# Fitting a nanobody to the loops of the SPP1 head-tail adaptor

A lone arginine stands out among the glycines and hydrophobic side chains of a loop-built site on the bacteriophage SPP1 head-tail adaptor. The binder is a nanobody, numbered sequentially rather than by an antibody scheme. All complexes here are modelled, and every binding outcome is a prediction drawn from them, not a measurement.

Target: MAVSQSATITAANTFTTPIQIIGWYNVSISRPSGVVGTLGGTTATVQRSFDNGVTWLDLKQWIVTAEEYGFEPEGSLIRVGVKTAQYVLSVNVRIGHEGGMTK

Starting nanobody: EVQLVESGGGLVQAGGSLRLSCVASGIAISKLDLAWYRQPPGNERDWVATILPDRIVYADSVKGRFTVSRDNAKNTLYLQMNSLEPEDTATYYCWDVNRLIWGQGTLVTVSS

Folding the sequences together gives this model.
């Protein structure tokens, strides 16, 4: 079971592999350069699915770099990426489950 | 310190034109990567155009109608807006791509 999913997004309509999240999760939106600032026209979007990835609903969007947390009380598939027509500059995205069990 | 100040907004009829200015201070505008964003009333900010050393990229909704240019002697970025539509009504912002720096914006209202 993956604890996190990440990608360098270099094209429109591109998302991380979906990950099942229940409870707290973290989201990282950064630029490959490491610079904190605007995404220069790219919009990063976190999406959730309640139907095993058939349909996706927008949860939150960013036009700047960000490090944030979210919470999924019921559990859902979550992915992060860039929607069609929302890509200009590449972006590094990561979404991860908080505090997985070890052992 | 780097500052960006937008101006040139106003009320214009549909089909009309306006030119917005973004004056930079604290650094030569030729050393900046800049973007134009706009915020329609009651909505989130939308990307308009990005100017980089090697290319200028426009949002599809403004391609062919809006043109970005620089005047390095005046340290100013321009956004020439032609064939304006009511949907272009927004507060327009000039942003530094590499910093979280923008001004108060300049309001453009396009009446039908």
């Amino acid at each position: 079971m993956a604890v996190s999913q990440s990608a360098t997004i270099t094209a429109a309509n591109t998302f991380t592999t979906p990950i099942q999240i229940i409870g707290w999760y973290n989201v990282s939106i950064s630029r490959p350069s490491g610079v904190v600032g605007t995404l220069g026209g790219t919009t990063a979007t976190v999406q959730r699915s309640f139907d095993n990835g058939v349909t996706w609903l927008d949860l939150k969007q960013w036009i700047v770099t960000a490090e944030e947390y979210g919470f999924e009380p019921e559990g859902s598939l979550i992915r992060v990426g860039v929607k069609t027509a929302q890509y200009v500059l590449s972006v590094n995205v990561r979404i991860g489950h908080e505090g997985g069990m070890t052992k | 310190e780097v500052q960006l100040v937008e101006s040139g907004g106003g009320l214009v009829q549909a089909g009309g034109s306006l030119r917005l200015s973004c004056v930079a201070s604290g650094i030569a505008i030729s050393k900046l990567d800049l973007a134009w964003y706009r915020q329609p009333p009651g909505n989130e900010r939308d990307w308009v155009a990005t100017i980089l050393p090697d290319r200028i990229v426009y949002a599809d909704s403004v391609k062919g109608r809006f043109t970005v240019s620089r005047d390095n002697a005046k340290n100013t970025l321009y956004l020439q807006m032609n064939s304006l539509e009511p949907e272009d009504t927004a507060t327009y912002y000039c942003w530094d791509v590499n910093r979280l720096i923008w001004g108060q914006g300049t309001l453009v209202t396009v009446s039908s």

Initially, the binder's CDR3 lies along target Arg31, Val35, Gly37 and Thr38, while CDR2 and the framework meet target Gly40, Gly41 and Val88. Each mutant is compared with the parent sequence, meaning the best design so far.

## CDR3 beside the arginine, CDR2 beside the glycines

The first mutant changes proline 53 to lysine in CDR2 and asparagine 98 to aspartate in CDR3. It is predicted to bind more weakly and has no reliable docking. Binder Pro53 has no steady contact, whereas Asn98 hydrogen-bonds to target Arg31 and rests against Val35. Aspartate might seem a natural partner for arginine, but no benefit appears here.

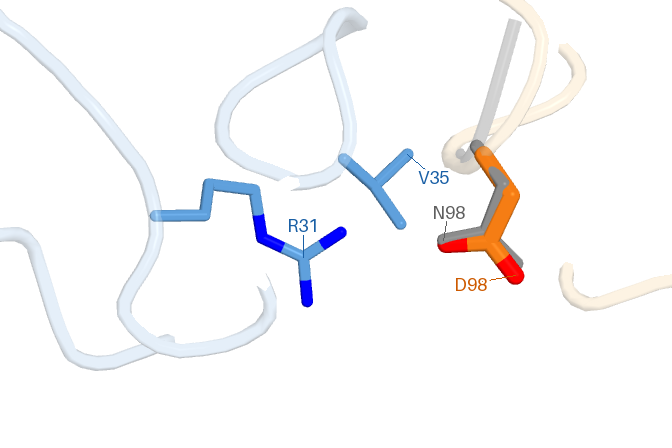
Asparagine 98 to aspartate near target Arg31 and Val35, with the old side chain gray, the new one orange and the target blue. These views use one predicted model apiece and draw its polar contacts as dashes; the discussion ignores those that don't recur across predictions.

Changing leucine 52 to tyrosine and leucine 100 to tyrosine gives a large predicted loss, with the binder's placement uncertain. Binder Leu52 only grazes target Leu89, while Leu100 sits against target Gly37 and Val64. Either aromatic ring may be difficult to accommodate.

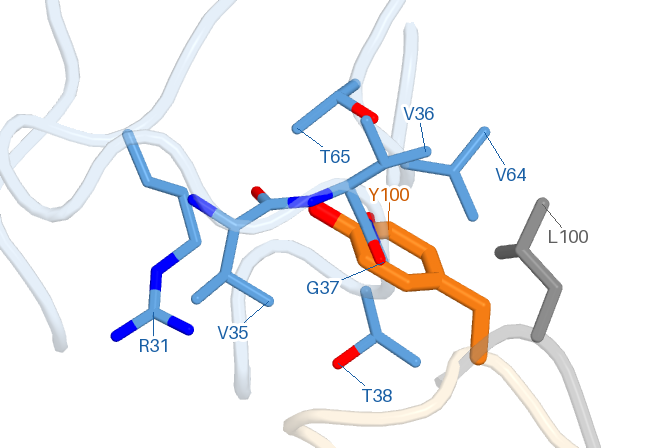
Leucine 100 to tyrosine, with target Val35, Gly37 and Val64.

With isoleucine 56 to threonine and asparagine 98 to aspartate, predicted affinity falls, and the docking is again doubtful. Binder Ile56 has no consistent target partner. Suspicion therefore falls on the recurring Asp98, which lacks asparagine's hydrogen-bond donor, though it is never tested alone.

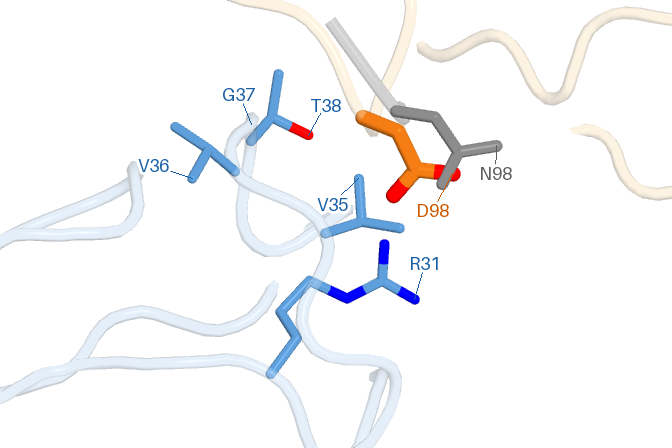
Asparagine 98 to aspartate, with target Arg31, Val35 and Thr38.

Next come threonine 50 to isoleucine and arginine 55 to phenylalanine, both in CDR2. The modelled interface deteriorates sharply, leaving no trustworthy arrangement. Binder Thr50 hydrogen-bonds to the backbone of target Gly40, which an isoleucine side chain cannot do. Binder Arg55 only brushes target Val88 and Leu89.

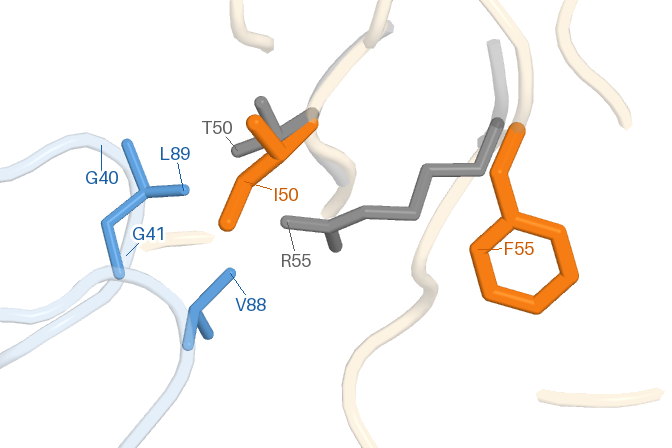
Threonine 50 to isoleucine and arginine 55 to phenylalanine, with target Gly40, Val88 and Leu89.

Arginine 55 to glutamate, asparagine 98 to serine and leucine 100 to isoleucine are together predicted to destabilize the complex greatly. The mutant reverses a charge near target Val88, shortens the partner of target Arg31 and moves a side-chain branch beside target Gly37. Without a dependable model, these effects cannot be separated.

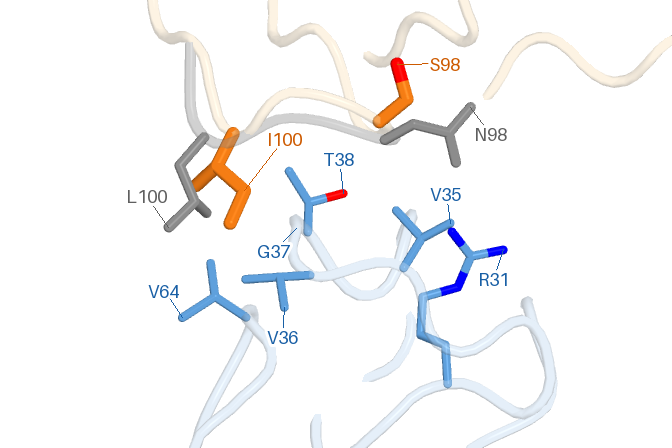
Asparagine 98 to serine and leucine 100 to isoleucine, with target Arg31, Gly37 and Val64.

## Between target Arg31 and Leu89

For valine 97 to isoleucine with leucine 100 to glycine, the modelled interface improves, and this mutant becomes the parent sequence. The binder also shifts. Its Val97 had paired backbones with target Thr38 and touched Gly40, but Ile97 lies against target Leu89. Gly100 gives up leucine's contacts and merely skims target Val35.

Elsewhere, binder Thr50 gains packing with target Val88, Tyr37 loses target Gly41 and Ile63, and Trp95 loses target Val64. Removing the leucine may permit this new seating, but neither substitution is isolated.

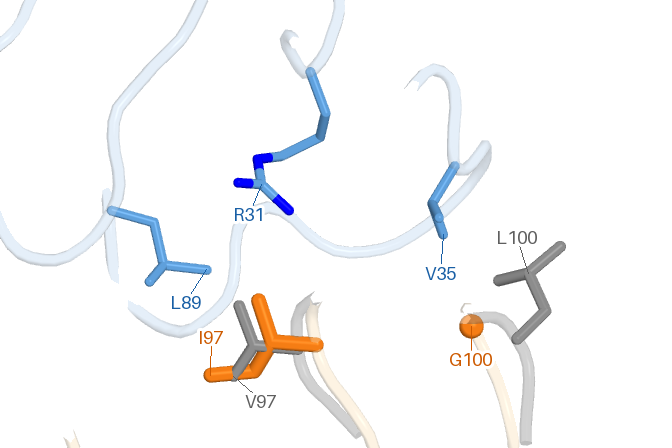
Valine 97 to isoleucine and leucine 100 to glycine, with target Arg31, Val35 and Leu89.

Leucine 52 to valine and isoleucine 97 to asparagine bring a predicted gain, and both are carried forward. Binder Asn97 still meets target Leu89, and its backbone now hydrogen-bonds to target Arg31. The shorter Val52 loosens the hold that Leu52 had gained on target Leu89, while binder Thr50 picks up contact there. The added bond may outweigh the lost packing.

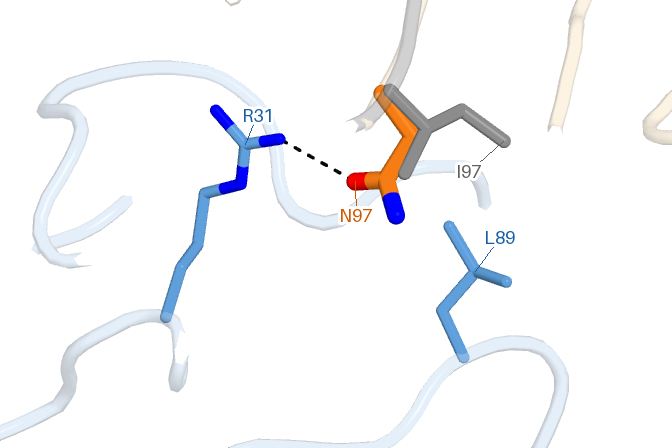
Isoleucine 97 to asparagine, with target Arg31 and Leu89.

A mutant combining arginine 55 to methionine, valine 57 to methionine and glycine 100 to valine is predicted to bind far more weakly, in no well-defined orientation. In the parent sequence, Arg55 now hydrogen-bonds to the backbone of target Val88, and Val57 nestles against the same residue. Methionines cannot reproduce that polar contact and may fit less neatly, while valine adds bulk near target Val35.

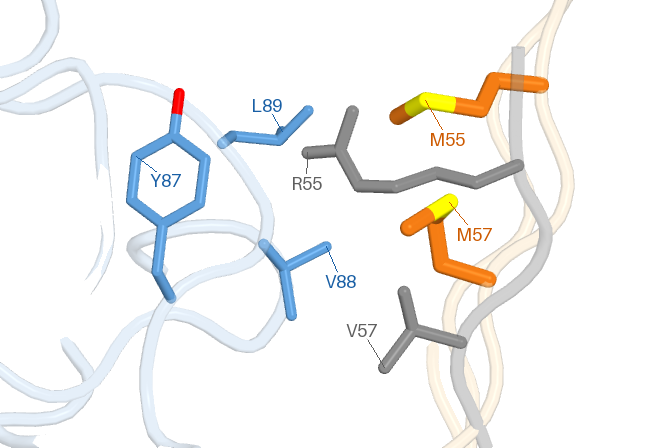
Arginine 55 to methionine and valine 57 to methionine, with target Tyr87, Val88 and Leu89.

Asparagine 97 to valine with glycine 100 to aspartate leaves predicted affinity about the same, so the parent sequence stands. Binder Val97 keeps the packing on target Leu89 and the bond to Arg31, which uses the binder's backbone and so needs no asparagine. Asp100 sits more fully against target Val35, without a net gain.

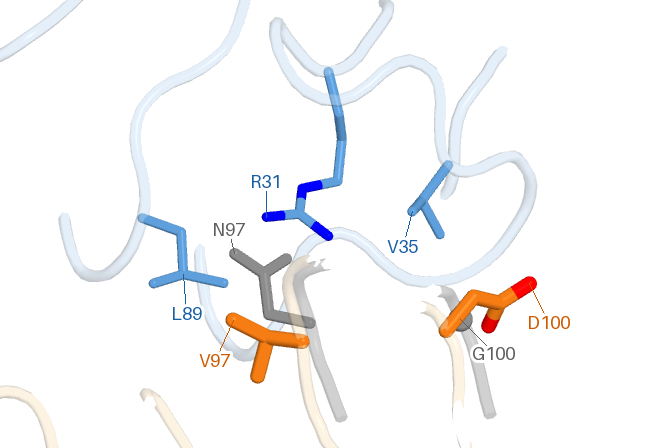
Asparagine 97 to valine and glycine 100 to aspartate, with target Arg31, Val35 and Leu89.

Pairing asparagine 97 to valine with glycine 100 to glutamate makes predicted affinity fall steeply, and the docking becomes unreliable. Only one methylene group at binder position 100 separates this mutant from the previous one. Since the charge is the same, glutamate's extra length or flexibility probably suits the space by target Val35 poorly.

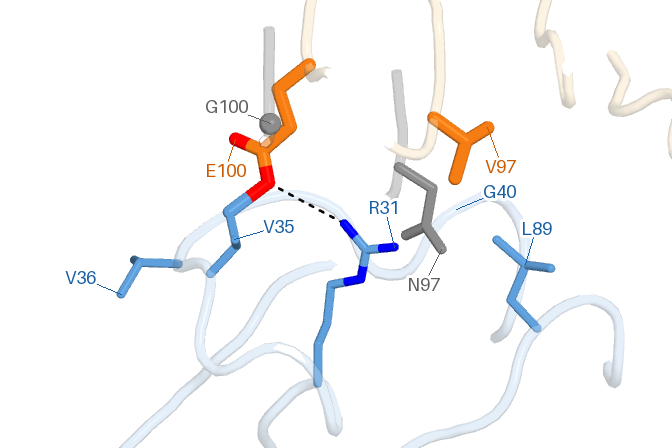
Asparagine 97 to valine and glycine 100 to glutamate, with target Arg31, Val35 and Leu89.

## Around target Gly40, Thr38 and Val88

Threonine 50 to glutamine and valine 52 to proline produce a large predicted loss and no convincing complex. The compact binder Thr50 bonds to the backbone of target Gly40 while touching Val88 and Leu89, and glutamine may overreach. Proline could distort CDR2 where Val52 lightly meets target Leu89.

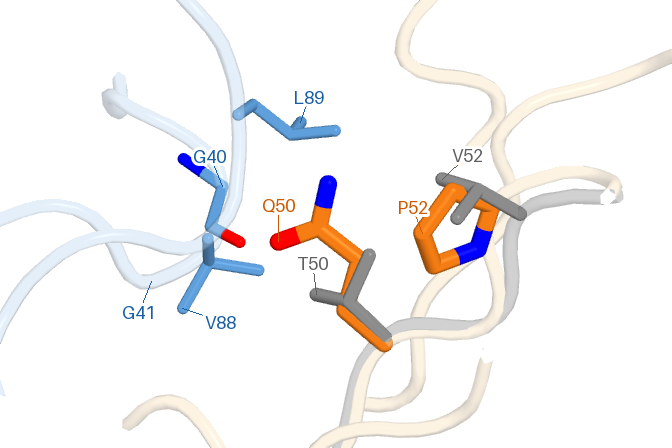
Threonine 50 to glutamine and valine 52 to proline, with target Gly40, Val88 and Leu89.

With tryptophan 95 to tyrosine, asparagine 97 to alanine and glycine 100 to lysine, the modelled interface deteriorates badly and its geometry is uncertain. Binder Trp95 has only a glancing contact with target Thr38 to lose. Alanine offers less surface to target Leu89, and lysine brings a long, positive side chain near target Val35 and Arg31. Any of these changes could contribute.

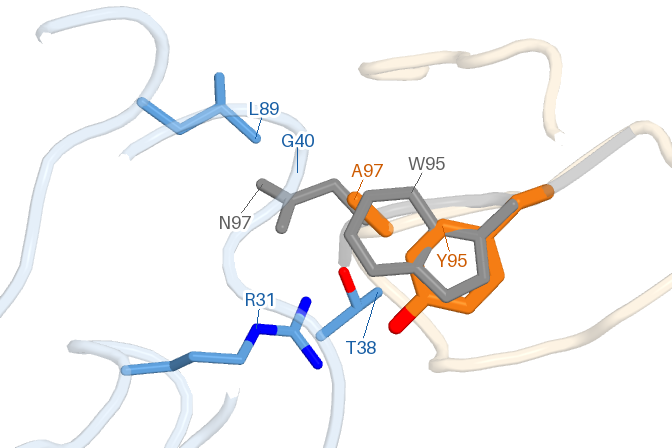
Tryptophan 95 to tyrosine and asparagine 97 to alanine, with target Arg31, Thr38 and Leu89.

Changing arginine 55 to aspartate, asparagine 98 to glycine and arginine 99 to glutamine is predicted to destabilize the complex severely, with no settled placement. Binder Asn98 now just grazes target Ser33 and Val35, and Arg99 grazes Val35. The clearest cost may be Arg55's bond to the target Val88 backbone, since aspartate is short and cannot donate a hydrogen bond.

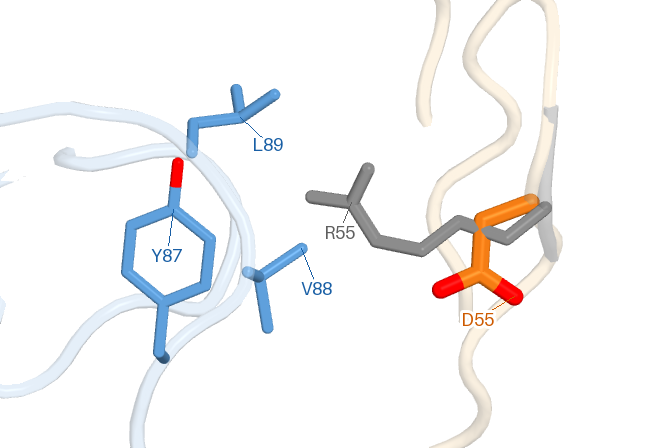
Arginine 55 to aspartate, with target Tyr87, Val88 and Leu89.

## The Val35 edge and its neighbours

Arginine 99 to leucine with glycine 100 to serine is predicted to bind much more weakly, and no docking is dependable. Both original binder residues make only faint contact with target Val35, so the contacts do not explain the loss. A change in CDR3 shape is possible.

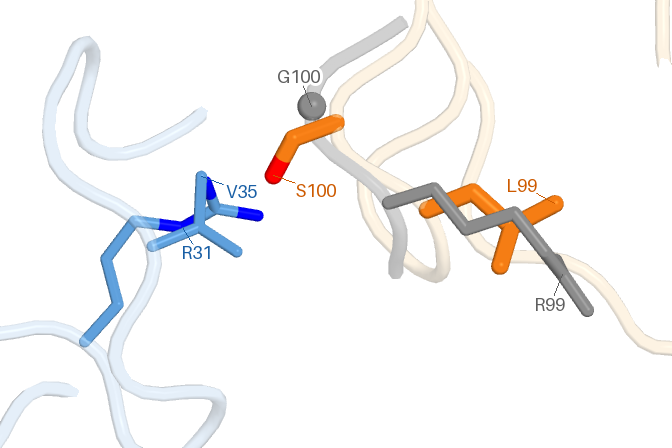
Arginine 99 to leucine and glycine 100 to serine, with target Arg31 and Val35.

Valine 52 to leucine, proline 53 to lysine and asparagine 97 to valine are predicted to stabilize the complex, giving a new parent sequence. The restored binder Leu52 presses against target Leu89 as Thr50 releases it. Val97 preserves its contacts with target Arg31 and Leu89, and Lys53, like proline, has no steady partner. Better hydrophobic cover of target Leu89 is a plausible but unisolated cause.

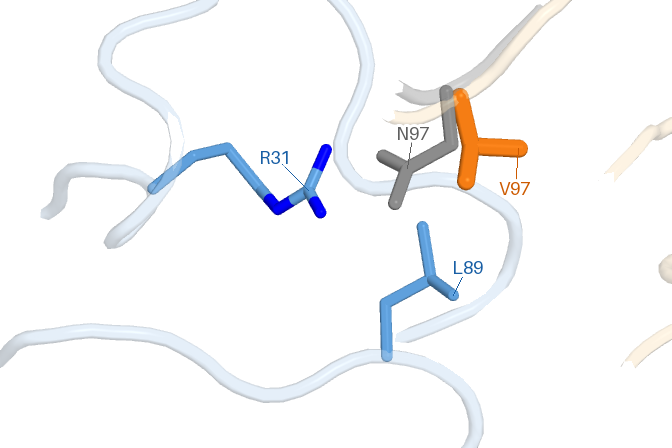
Asparagine 97 to valine, with target Arg31 and Leu89.

For tryptophan 95 to tyrosine with glycine 100 to aspartate, predicted affinity rises, and both substitutions are kept. Binder Trp95 had come to lie against target Thr38. Tyr95 retains that packing and adds a hydrogen bond, while binder Tyr37 loses its own bond to that threonine. Asp100 firms up the contact with target Val35. Both substitutions appeared earlier without a gain, so their value seems to depend on the surrounding sequence.

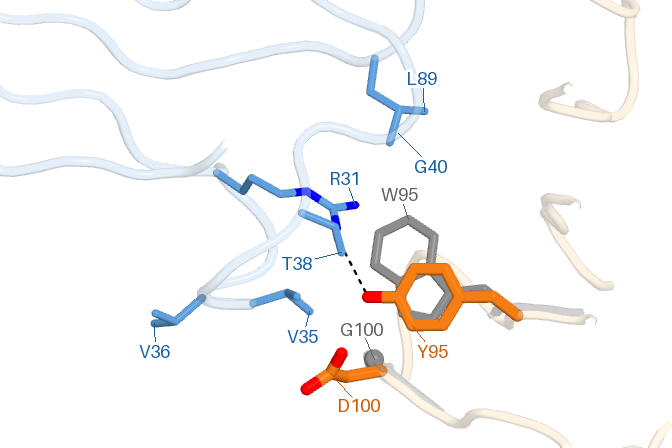
Tryptophan 95 to tyrosine and glycine 100 to aspartate, with target Val35 and Thr38.

Arginine 55 to serine and aspartate 100 to tyrosine give a steep predicted loss, with the binder's position unresolved. Serine is probably too short to inherit Arg55's bond to the target Val88 backbone, and tyrosine may crowd target Val35.

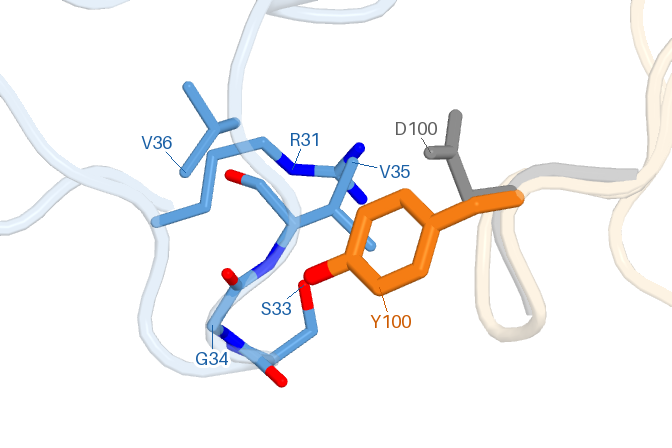
Aspartate 100 to tyrosine, with target Arg31, Ser33 and Val35.

## The whole interface

The best design is the parent sequence carrying Tyr95 and Asp100: EVQLVESGGGLVQAGGSLRLSCVASGIAISKLDLAWYRQPPGNERDWVATILKDRIVYADSVKGRFTVSRDNAKNTLYLQMNSLEPEDTATYYCYDVNRDIWGQGTLVTVSS

It differs from the start by proline 53 to lysine, tryptophan 95 to tyrosine and leucine 100 to aspartate. It is predicted to bind far more tightly, with a confidently modelled interface.

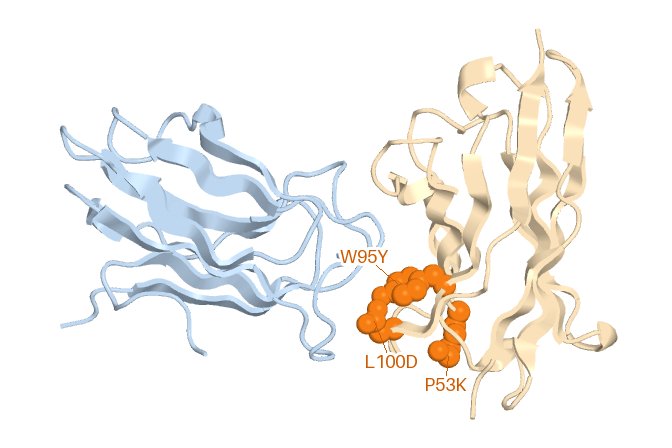
The final complex, with the target pale blue, the binder pale orange and side chains that differ from the start as orange spheres.

The predictions favor a binder that combines hydrophobic packing with hydrogen bonds to the target's backbone. Binder Tyr37, Trp47 and the small, polar Thr50 bond to the backbone of target Gly40. Trp47, Thr50 and Val57 surround target Val88, whose backbone takes a bond from the long Arg55. Aliphatic Leu52 and Val97 cover target Leu89, and the backbone of Val97 engages target Arg31.

At target Thr38, the models favor an aromatic residue able to hydrogen-bond, binder Tyr95, supported by packing from Tyr37 and Trp102. Beside target Val35, they favor aspartate or glycine at binder position 100, with glutamate the clearest choice to avoid. They also discourage bulky residues there and replacement of binder Thr50, Arg55, Asn98 or Arg99, although those warnings come from combined substitutions with uncertain structures.